The target was the Ras modification protein ERF4 from Serpula lacrymans var. lacrymans, possibly a single domain of it. Its site was formed mostly by helices and loops, with a mix of hydrophobic and charged side chains.

Target sequence: MQKKARARPLIPKSSYYFGPPAIDSAYGTPPIGQIGVHHPREIVRIERDYSGGELIQFAPTYPLELEGRITPTQFLETINTINEILISAHSIRHSIVYNTLAVLTLQIWRVVMDSHYDKEMKRLQRAIDDLNASIYNPVGLNILWPRRVAFLFLEIEYY

The starting design was a 63-residue helical minibinder: SELRKAMIRFEIRITEEFIKDAKEFYDRLKNDPDGDEDDMRRAAMYIKKLSIKRKFLKYLLQQ

Structure prediction before any mutation:
């Protein structure tokens, strides 16, 4: 019996657990495939946390699809790390602390504010790379760079 | 005051970066035959929301 030649498209399924995963999903099975070489079998989507209004941050609710790969504590530390950096990158208060003379010279203010944002984006990329290398990739997970989806959600590939 | 204006200019710049990122995402979805319509709708609504915010911030800067 011939199966469909093309795998179904990967559609992000979960931003929060509202019940057990579908029985035919990859969740709860051992990792399959090589990160960067093969396609992930699922994508776990972490939604924005709008409780702080327009603040760019992701919801800390542990998605049960990740059970068996990372712990709720590891997930929470990941989200707290990402959120702290995102808040710092976009917080005027943090920028003012770095720009001790910003009120006095608007040109210096602009240069320092741009530099702060770029520095925090590089820090976020390094933090995600480190989390992937040390925690997520070894267990068949890969955190995607959220700027690619305009920070509307955080995507975790599930191999 | 000058501090007020500097804060508004910073918020405009951040809003413009978000608009750029959201438009790039929307354009990728639009050009992808398998692009998710819900993701396209979310990106379009976000662009509209950010554009309204940018317009309001520019108005505030002129006060």
């Amino acid at each position: 019996m011939q199966k469909k030649a093309r795998a179904r498209p990967l559609i992000p399924k979960s931003s929060y657990y509202f019940g057990p995963p579908a029985i035919d999903s990859a969740y709860g099975t051992p990792p399959i495939g090589q990160i960067g070489v093969h396609h992930p079998r699922e994508i776990v989507r972490i939604e924005r946390d709008y409780s702080g209004g327009e603040l760019i941050q992701f919801a800390p609710t542990y998605p049960l699809e990740l059970e068996g790969r990372i712990t709720p504590t590891q997930f929470l530390e990941t989200i707290n790390t990402i959120n702290e950096i995102l808040i710092s990158a976009h917080s005027i208060r943090h920028s003012i602390v770095y720009n001790t003379l910003a009120v006095l010279t608007l040109q210096i203010w602009r240069v320092v504010m741009d530099s702060h944002y770029d520095k925090e984006m590089k820090r976020l990329q390094r933090a995600i790379d480190d989390l992937n290398a040390s925690i997520y990739n070894p267990v068949g997970l890969n955190i995607l760079w959220p700027r690619r989806v305009a920070f509307l959600f955080l995507e975790i590939e599930y191999y | 005051s000058e501090l007020r204006k500097a804060m508004i200019r910073f918020e405009i710049r951040i809003t413009e970066e978000f608009i750029k990122d959201a438009k790039e995402f929307y354009d990728r979805l639009k050009n992808d035959p398998d692009g998710d319509e819900d993701d396209m709708r979310r990106a379009a609504m976000y662009i509209k929301k950010l554009s309204i915010k940018r317009k309001f911030l520019k108005y505030l800067l002129q006060q």

All structures and binding effects described here were computed, and none was measured. Every swap was made in the binder, and each mutant was built on and compared with the best design up to that point, called the current lead. The calculation could not place the starting design on the target with confidence.

## Mutant 1: R13E

R13E was predicted to be neutral. It reversed a charge in the binder's first helix, but neither version had a reliable binding mode, so the tie said little about what this position preferred. The starting design remained the current lead.

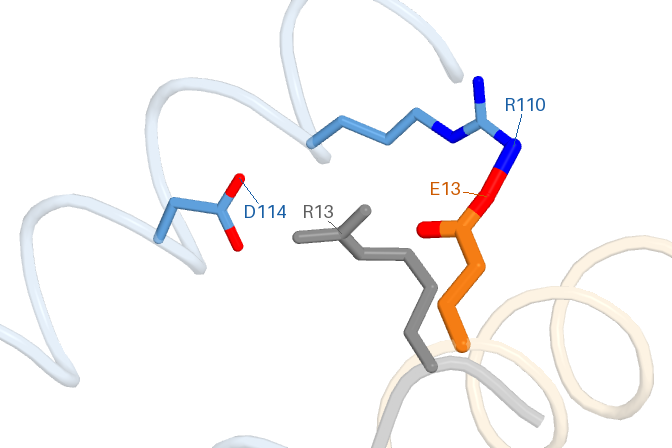
R13E is shown with target R110 and D114, with the old side chain in gray, the new one in orange and target residues in blue. These views use one predicted model apiece and draw its polar contacts as dashes; the text counts only contacts that most of the models share.

## Mutant 2: A6V/F25I

The calculation disfavored A6V/F25I. Both swaps put β-branched side chains, which tend to suit helices poorly, into the first helix. The binder's placement stayed uncertain, so no contact explained the result, and neither swap could be blamed individually.

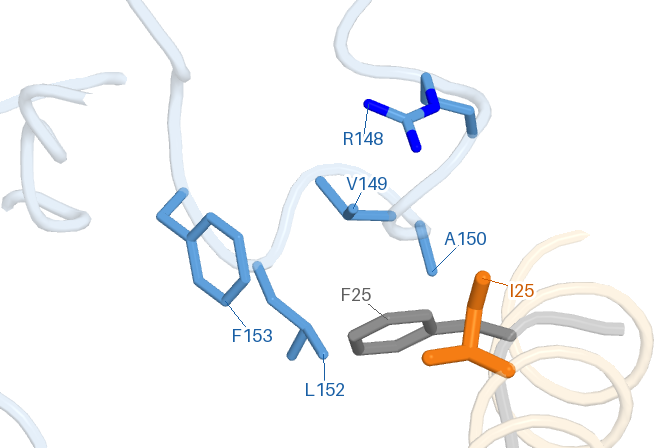
F25I is shown with target R148, V149, A150, L152 and F153.

## Mutant 3: L3P

Predicted affinity was higher with L3P. The binder now had a credible pose, although P3 itself made no consistent contact with the target. Proline is readily accommodated in the first turn of a helix, where its missing amide hydrogen costs little, and it may have helped define the start of this one. L3P became the current lead.

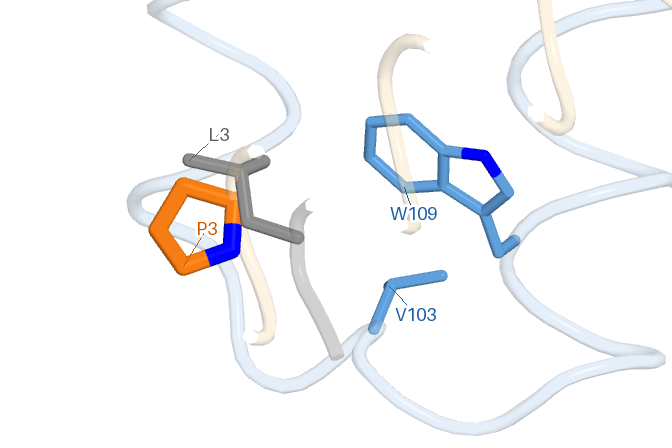
L3P is shown with target V103 and W109.

## Mutant 4: F25Y

F25Y was predicted to be tolerated, with no clear gain. In the first helix, F25 had rested against the target's hydrophobic V149, L152 and F153, and tyrosine did the same. Binder R42 also picked up a contact with target F153. The added hydroxyl apparently offered little, and F25 was retained.

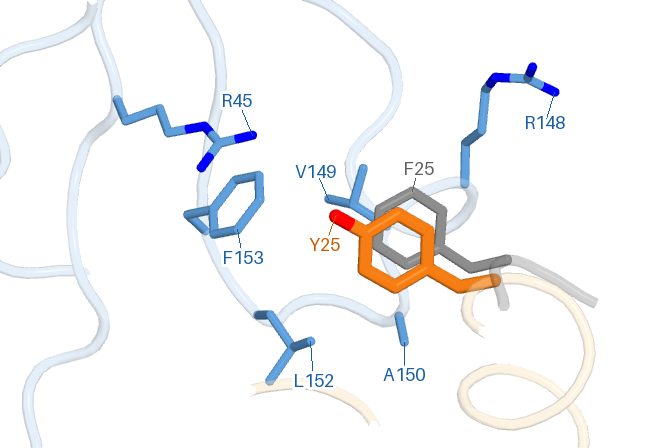
F25Y is shown with target V149, L152, F153 and their neighbors.

## Mutant 5: I14V

I14V left predicted affinity about the same. I14, in the first helix, had lain against target H90 and Y117. The shorter valine reached only H90, and the binder shifted on the target. The Y117 contact seemed dispensable in this background, but the current lead kept isoleucine.

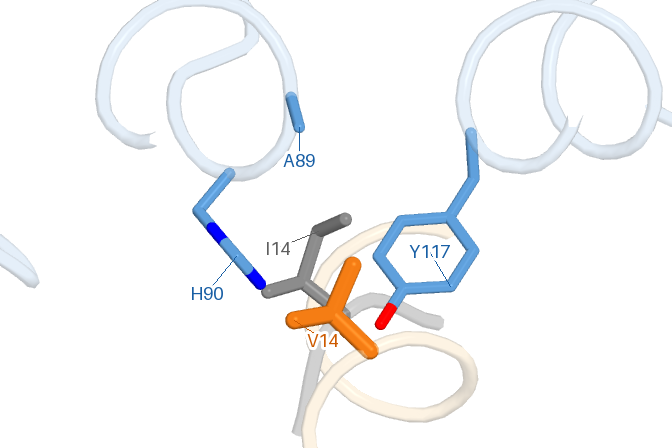
I14V is shown with target A89, H90 and Y117.

## Mutant 6: F18D

F18D was predicted to be deleterious. The ring of F18, in the first helix, had covered target I56 and H90. With a small, charged aspartate there, the binder no longer had a dependable pose. Losing that nonpolar contact was a plausible cause in this background, and the swap was not kept.

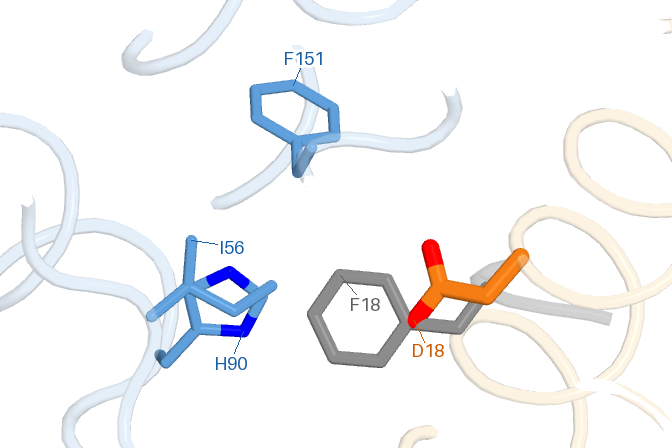
F18D is shown with target I56, H90 and F151.

## Mutant 7: F18D/E37P

F18D/E37P was also disfavored by the calculation. The ring contacts with target I56 and H90 were removed again, and the placement again became uncertain. E37, in the binder's second helix, had made no lasting target contact. Proline there did not rescue F18D, though its own effect was unclear.

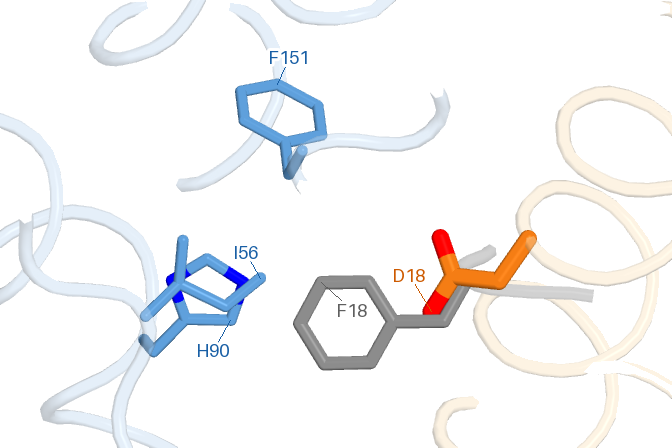
The F18D swap of this mutant is shown with target I56, H90 and F151.

## Mutant 8: K53E

With K53E, predicted affinity was lower. K53, in the second helix, had no consistent partner on the target in the current lead, yet reversing its charge left the binder without a reliable pose. The contacts did not explain this, though an electrostatic effect was possible. L3P remained the current lead.

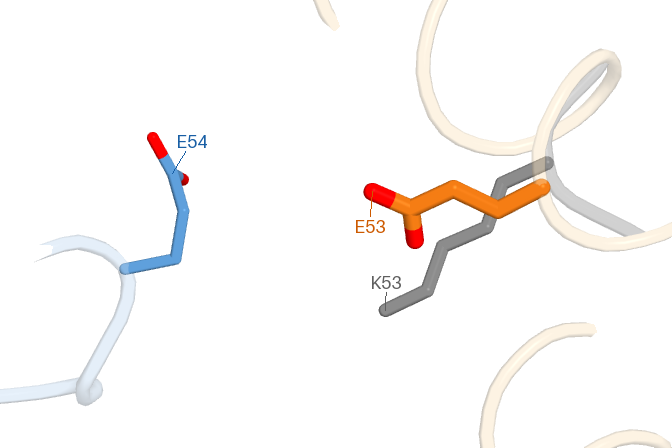
K53E is shown with target E54.

## Mutant 9: E11K/F18D

E11K/F18D was strongly favored by the calculation. E11, in the first helix, had only grazed target H90, and K11 made no persistent contact. D18 gave up the ring contacts with target I56 and H90 but formed a hydrogen bond to H90. Elsewhere, binder M7 gained contact with target V97, and binder F10 with target S91.

Since F18D alone had been disfavored on the same parent, K11 made the difference when D18 was present. It may have offset the added negative charge or removed an acid that competed near H90. E11K was never tried alone, so the contribution of D18 remained unknown. L3P/E11K/F18D became the current lead.

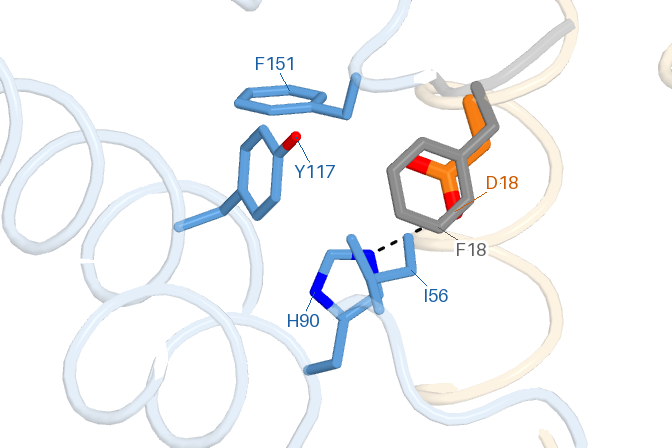
F18D, made together with E11K, is shown with target I56, H90, Y117 and F151.

## Mutant 10: F25L

The predicted effect of F25L was neutral. Leucine held on to target V149 but lost the contacts that phenylalanine had made with L152 and F153. A smaller hydrophobic side chain thus seemed sufficient here, and the current lead was unchanged.

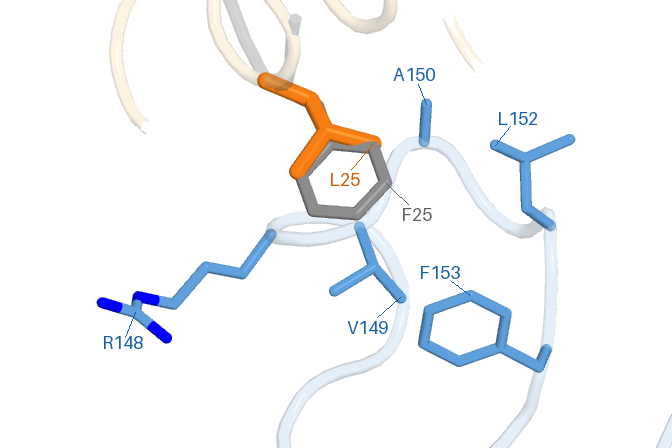
F25L is shown with target V149, L152, F153 and their neighbors.

## Mutant 11: F25W

F25W was predicted to be damaging. Tryptophan preserved the contacts with target V149, L152 and F153, and binder R42 gained one with F153. Farther away, binder P3 and A6 lost touch with target L101, and the backbone hydrogen bond between A6 and target W109 disappeared. As leucine and tyrosine had been tolerated, the larger indole may have nudged the helix enough to loosen its N-terminal end.

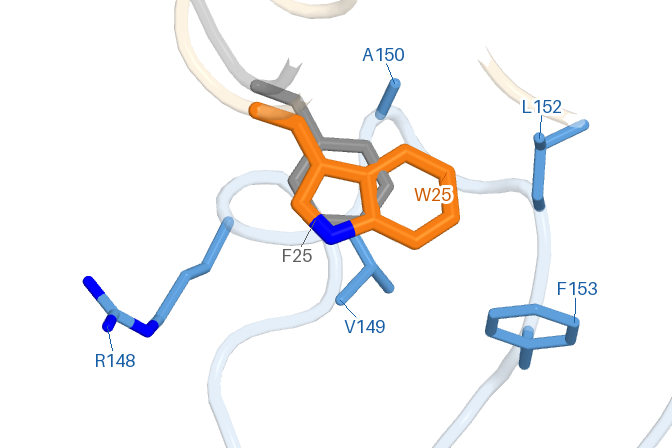
F25W is shown with target V149, L152, F153 and their neighbors.

## Mutant 12: D21E

Predicted affinity was much lower with D21E. Like D21 before it, this first-helix glutamate touched target R147 and A150 and formed a salt bridge with R147. The changes appeared elsewhere: binder P3 and A6 left target L101, and binder M7 traded target V97 for Y98. Keeping the salt bridge with a side chain one methylene longer may have displaced the helix. D21 was retained.

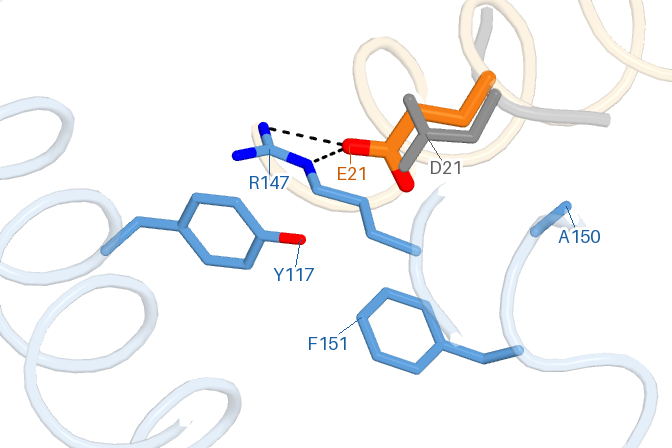
D21E is shown with target Y117, R147, A150 and F151.

## Mutant 13: R28E

The calculation strongly disfavored R28E. R28, in the first helix, had lain along target R148 and hydrogen-bonded to its backbone, despite their like charges. Glutamate might have seemed a better partner, but it made only a glancing contact. Binder P3 and A6 also lost target L101, and binder M7 lost target V97. The reach and hydrogen-bond donors of arginine probably outweighed the repulsion, and R28 stayed.

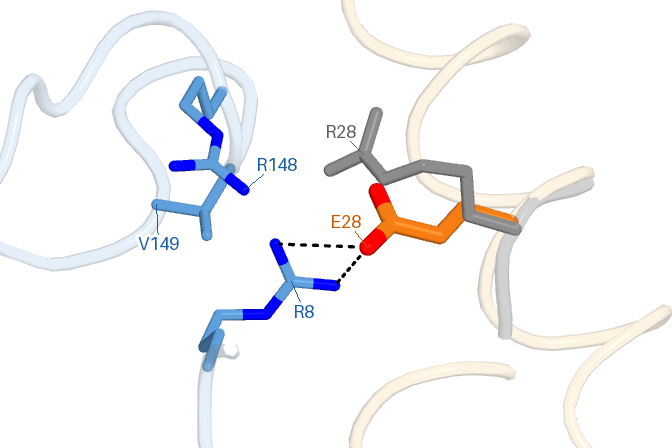
R28E is shown with target R8, R148 and V149.

## Mutant 14: R9L

R9L was predicted to be beneficial. R9, in the first helix, had touched target L106, while leucine engaged both L106 and M113. A nonpolar side chain likely suited these hydrophobic neighbors better than a charged one. Binder M7 lost its contact with target V97, which suggested that this contact was not essential. L3P/R9L/E11K/F18D became the current lead.

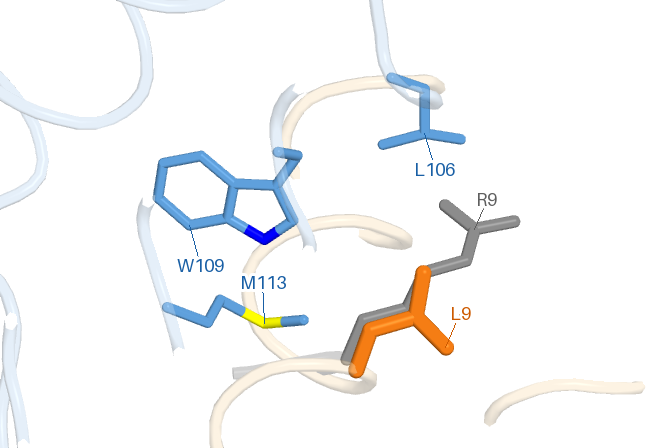
R9L is shown with target L106, W109 and M113.

## Mutant 15: F10Y/R42F

F10Y/R42F was predicted to be highly deleterious. F10, in the first helix, had nestled among target H90, S91, I92, M113 and H116. The binder now took a different pose, in which Y10 had no stable contact. In the second helix, R42 had formed a salt bridge with target E47 while sitting near the like-charged R45, whereas F42 leaned on target L152. A hydroxyl may have fitted poorly in the F10 pocket, but that could not be separated from the loss of the salt bridge.

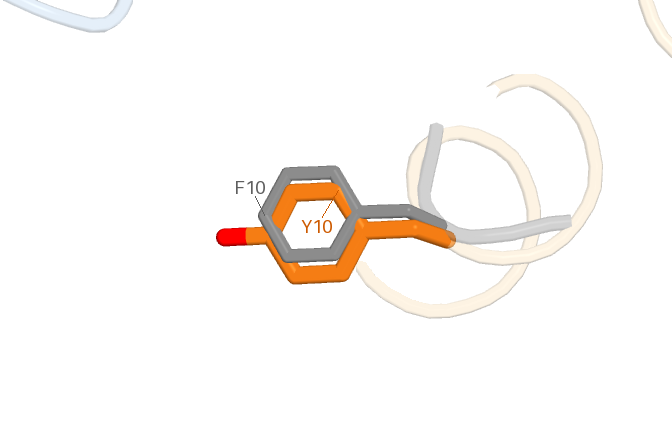
F10Y is shown with the old binder laid onto the new pose, and no target residue is close enough to be drawn.

## Mutant 16: F10L/R28A

For F10L/R28A, predicted affinity fell sharply. L10 touched target W109 and M113, keeping only M113 from the phenylalanine's pocket, and A28 lost the hold on target R148. The pose shifted, binder P3 left target Y98 and L101, and the backbone hydrogen bond from binder A6 to target W109 was lost. Shrinking both side chains probably weakened both ends of the helix's contact surface, though their shares were unknown.

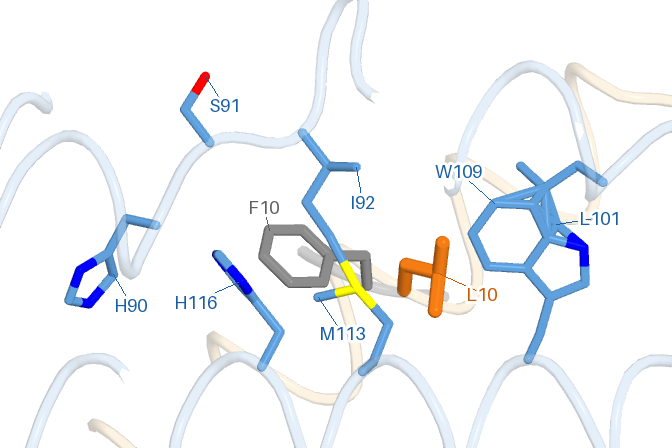
F10L is shown with target H90, S91, I92, W109, M113 and H116, among others.

## Mutant 17: R28P/R42Y

R28P/R42Y was predicted to be very damaging. P28 made no lasting target contact, and proline at this point could have distorted the first helix. Y42 exchanged the salt bridge with target E47 for a hydrogen bond to target Y50 and contacts with L152 and F153. Meanwhile, binder P3, A6 and L9 lost interactions with target L101, W109 and M113, respectively. The result fitted the earlier sensitivity of R28, but neither swap was isolated.

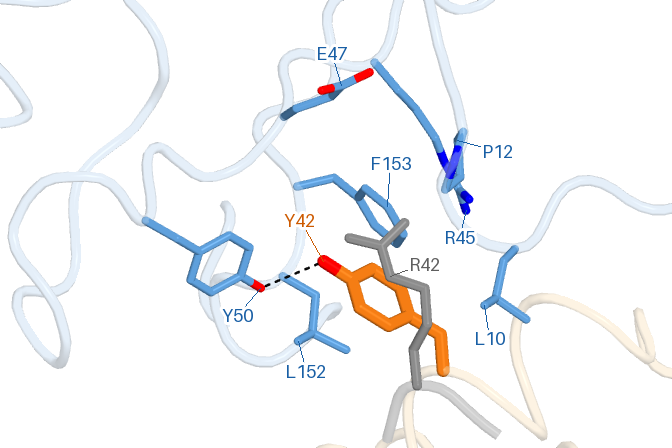
R42Y is shown with target R45, E47, Y50, L152 and F153, among others.

## The final design

The best design overall was mutant 14, carrying L3P/R9L/E11K/F18D. It was favored far above the starting design by the calculation, and its interface was modelled with confidence.

Final sequence: SEPRKAMILFKIRITEEDIKDAKEFYDRLKNDPDGDEDDMRRAAMYIKKLSIKRKFLKYLLQQ

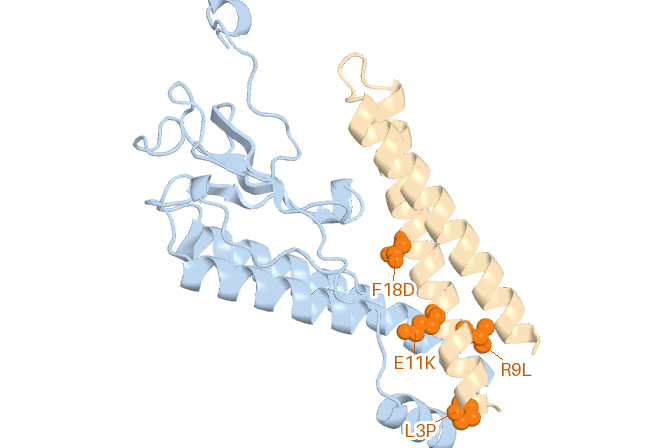
The whole final complex is shown with the target in pale blue, the binder in pale orange and the side chains that differ from the start as orange spheres.

## What the target wanted from a binder

The predictions favored a first helix with a nonpolar N-terminal face. Binder P3 met target Y98 and L101, A6 met L101 and W109, M7 met I92 and H94, and L9 met L106 and M113. F10 filled the pocket between target H90, I92, M113 and H116, and I14, where valine had been tolerated, covered H90 and Y117.

Farther along, the favored interface was more polar. Binder R13 paired with target D114, E17 and D21 paired with R147, and D18 hydrogen-bonded to H90, although D18 was favored only alongside K11. Position 21 preferred the short aspartate, position 25 a moderately sized hydrophobic or aromatic side chain against target V149, and position 28 an arginine reaching the backbone of target R148. In the second helix, binder D39, R42 and K53 formed salt bridges with target R45, E47 and E54, respectively, and Y46 rested on target L152.

The calculation argued against glutamate at binder positions 21, 28 and 53, and against tryptophan at 25. Replacing F10 or R42 also looked risky, though that evidence came only from double swaps. Several disfavored mutants loosened the N-terminal contacts from a distance, so the predictions favored side chains that let the whole first helix stay seated.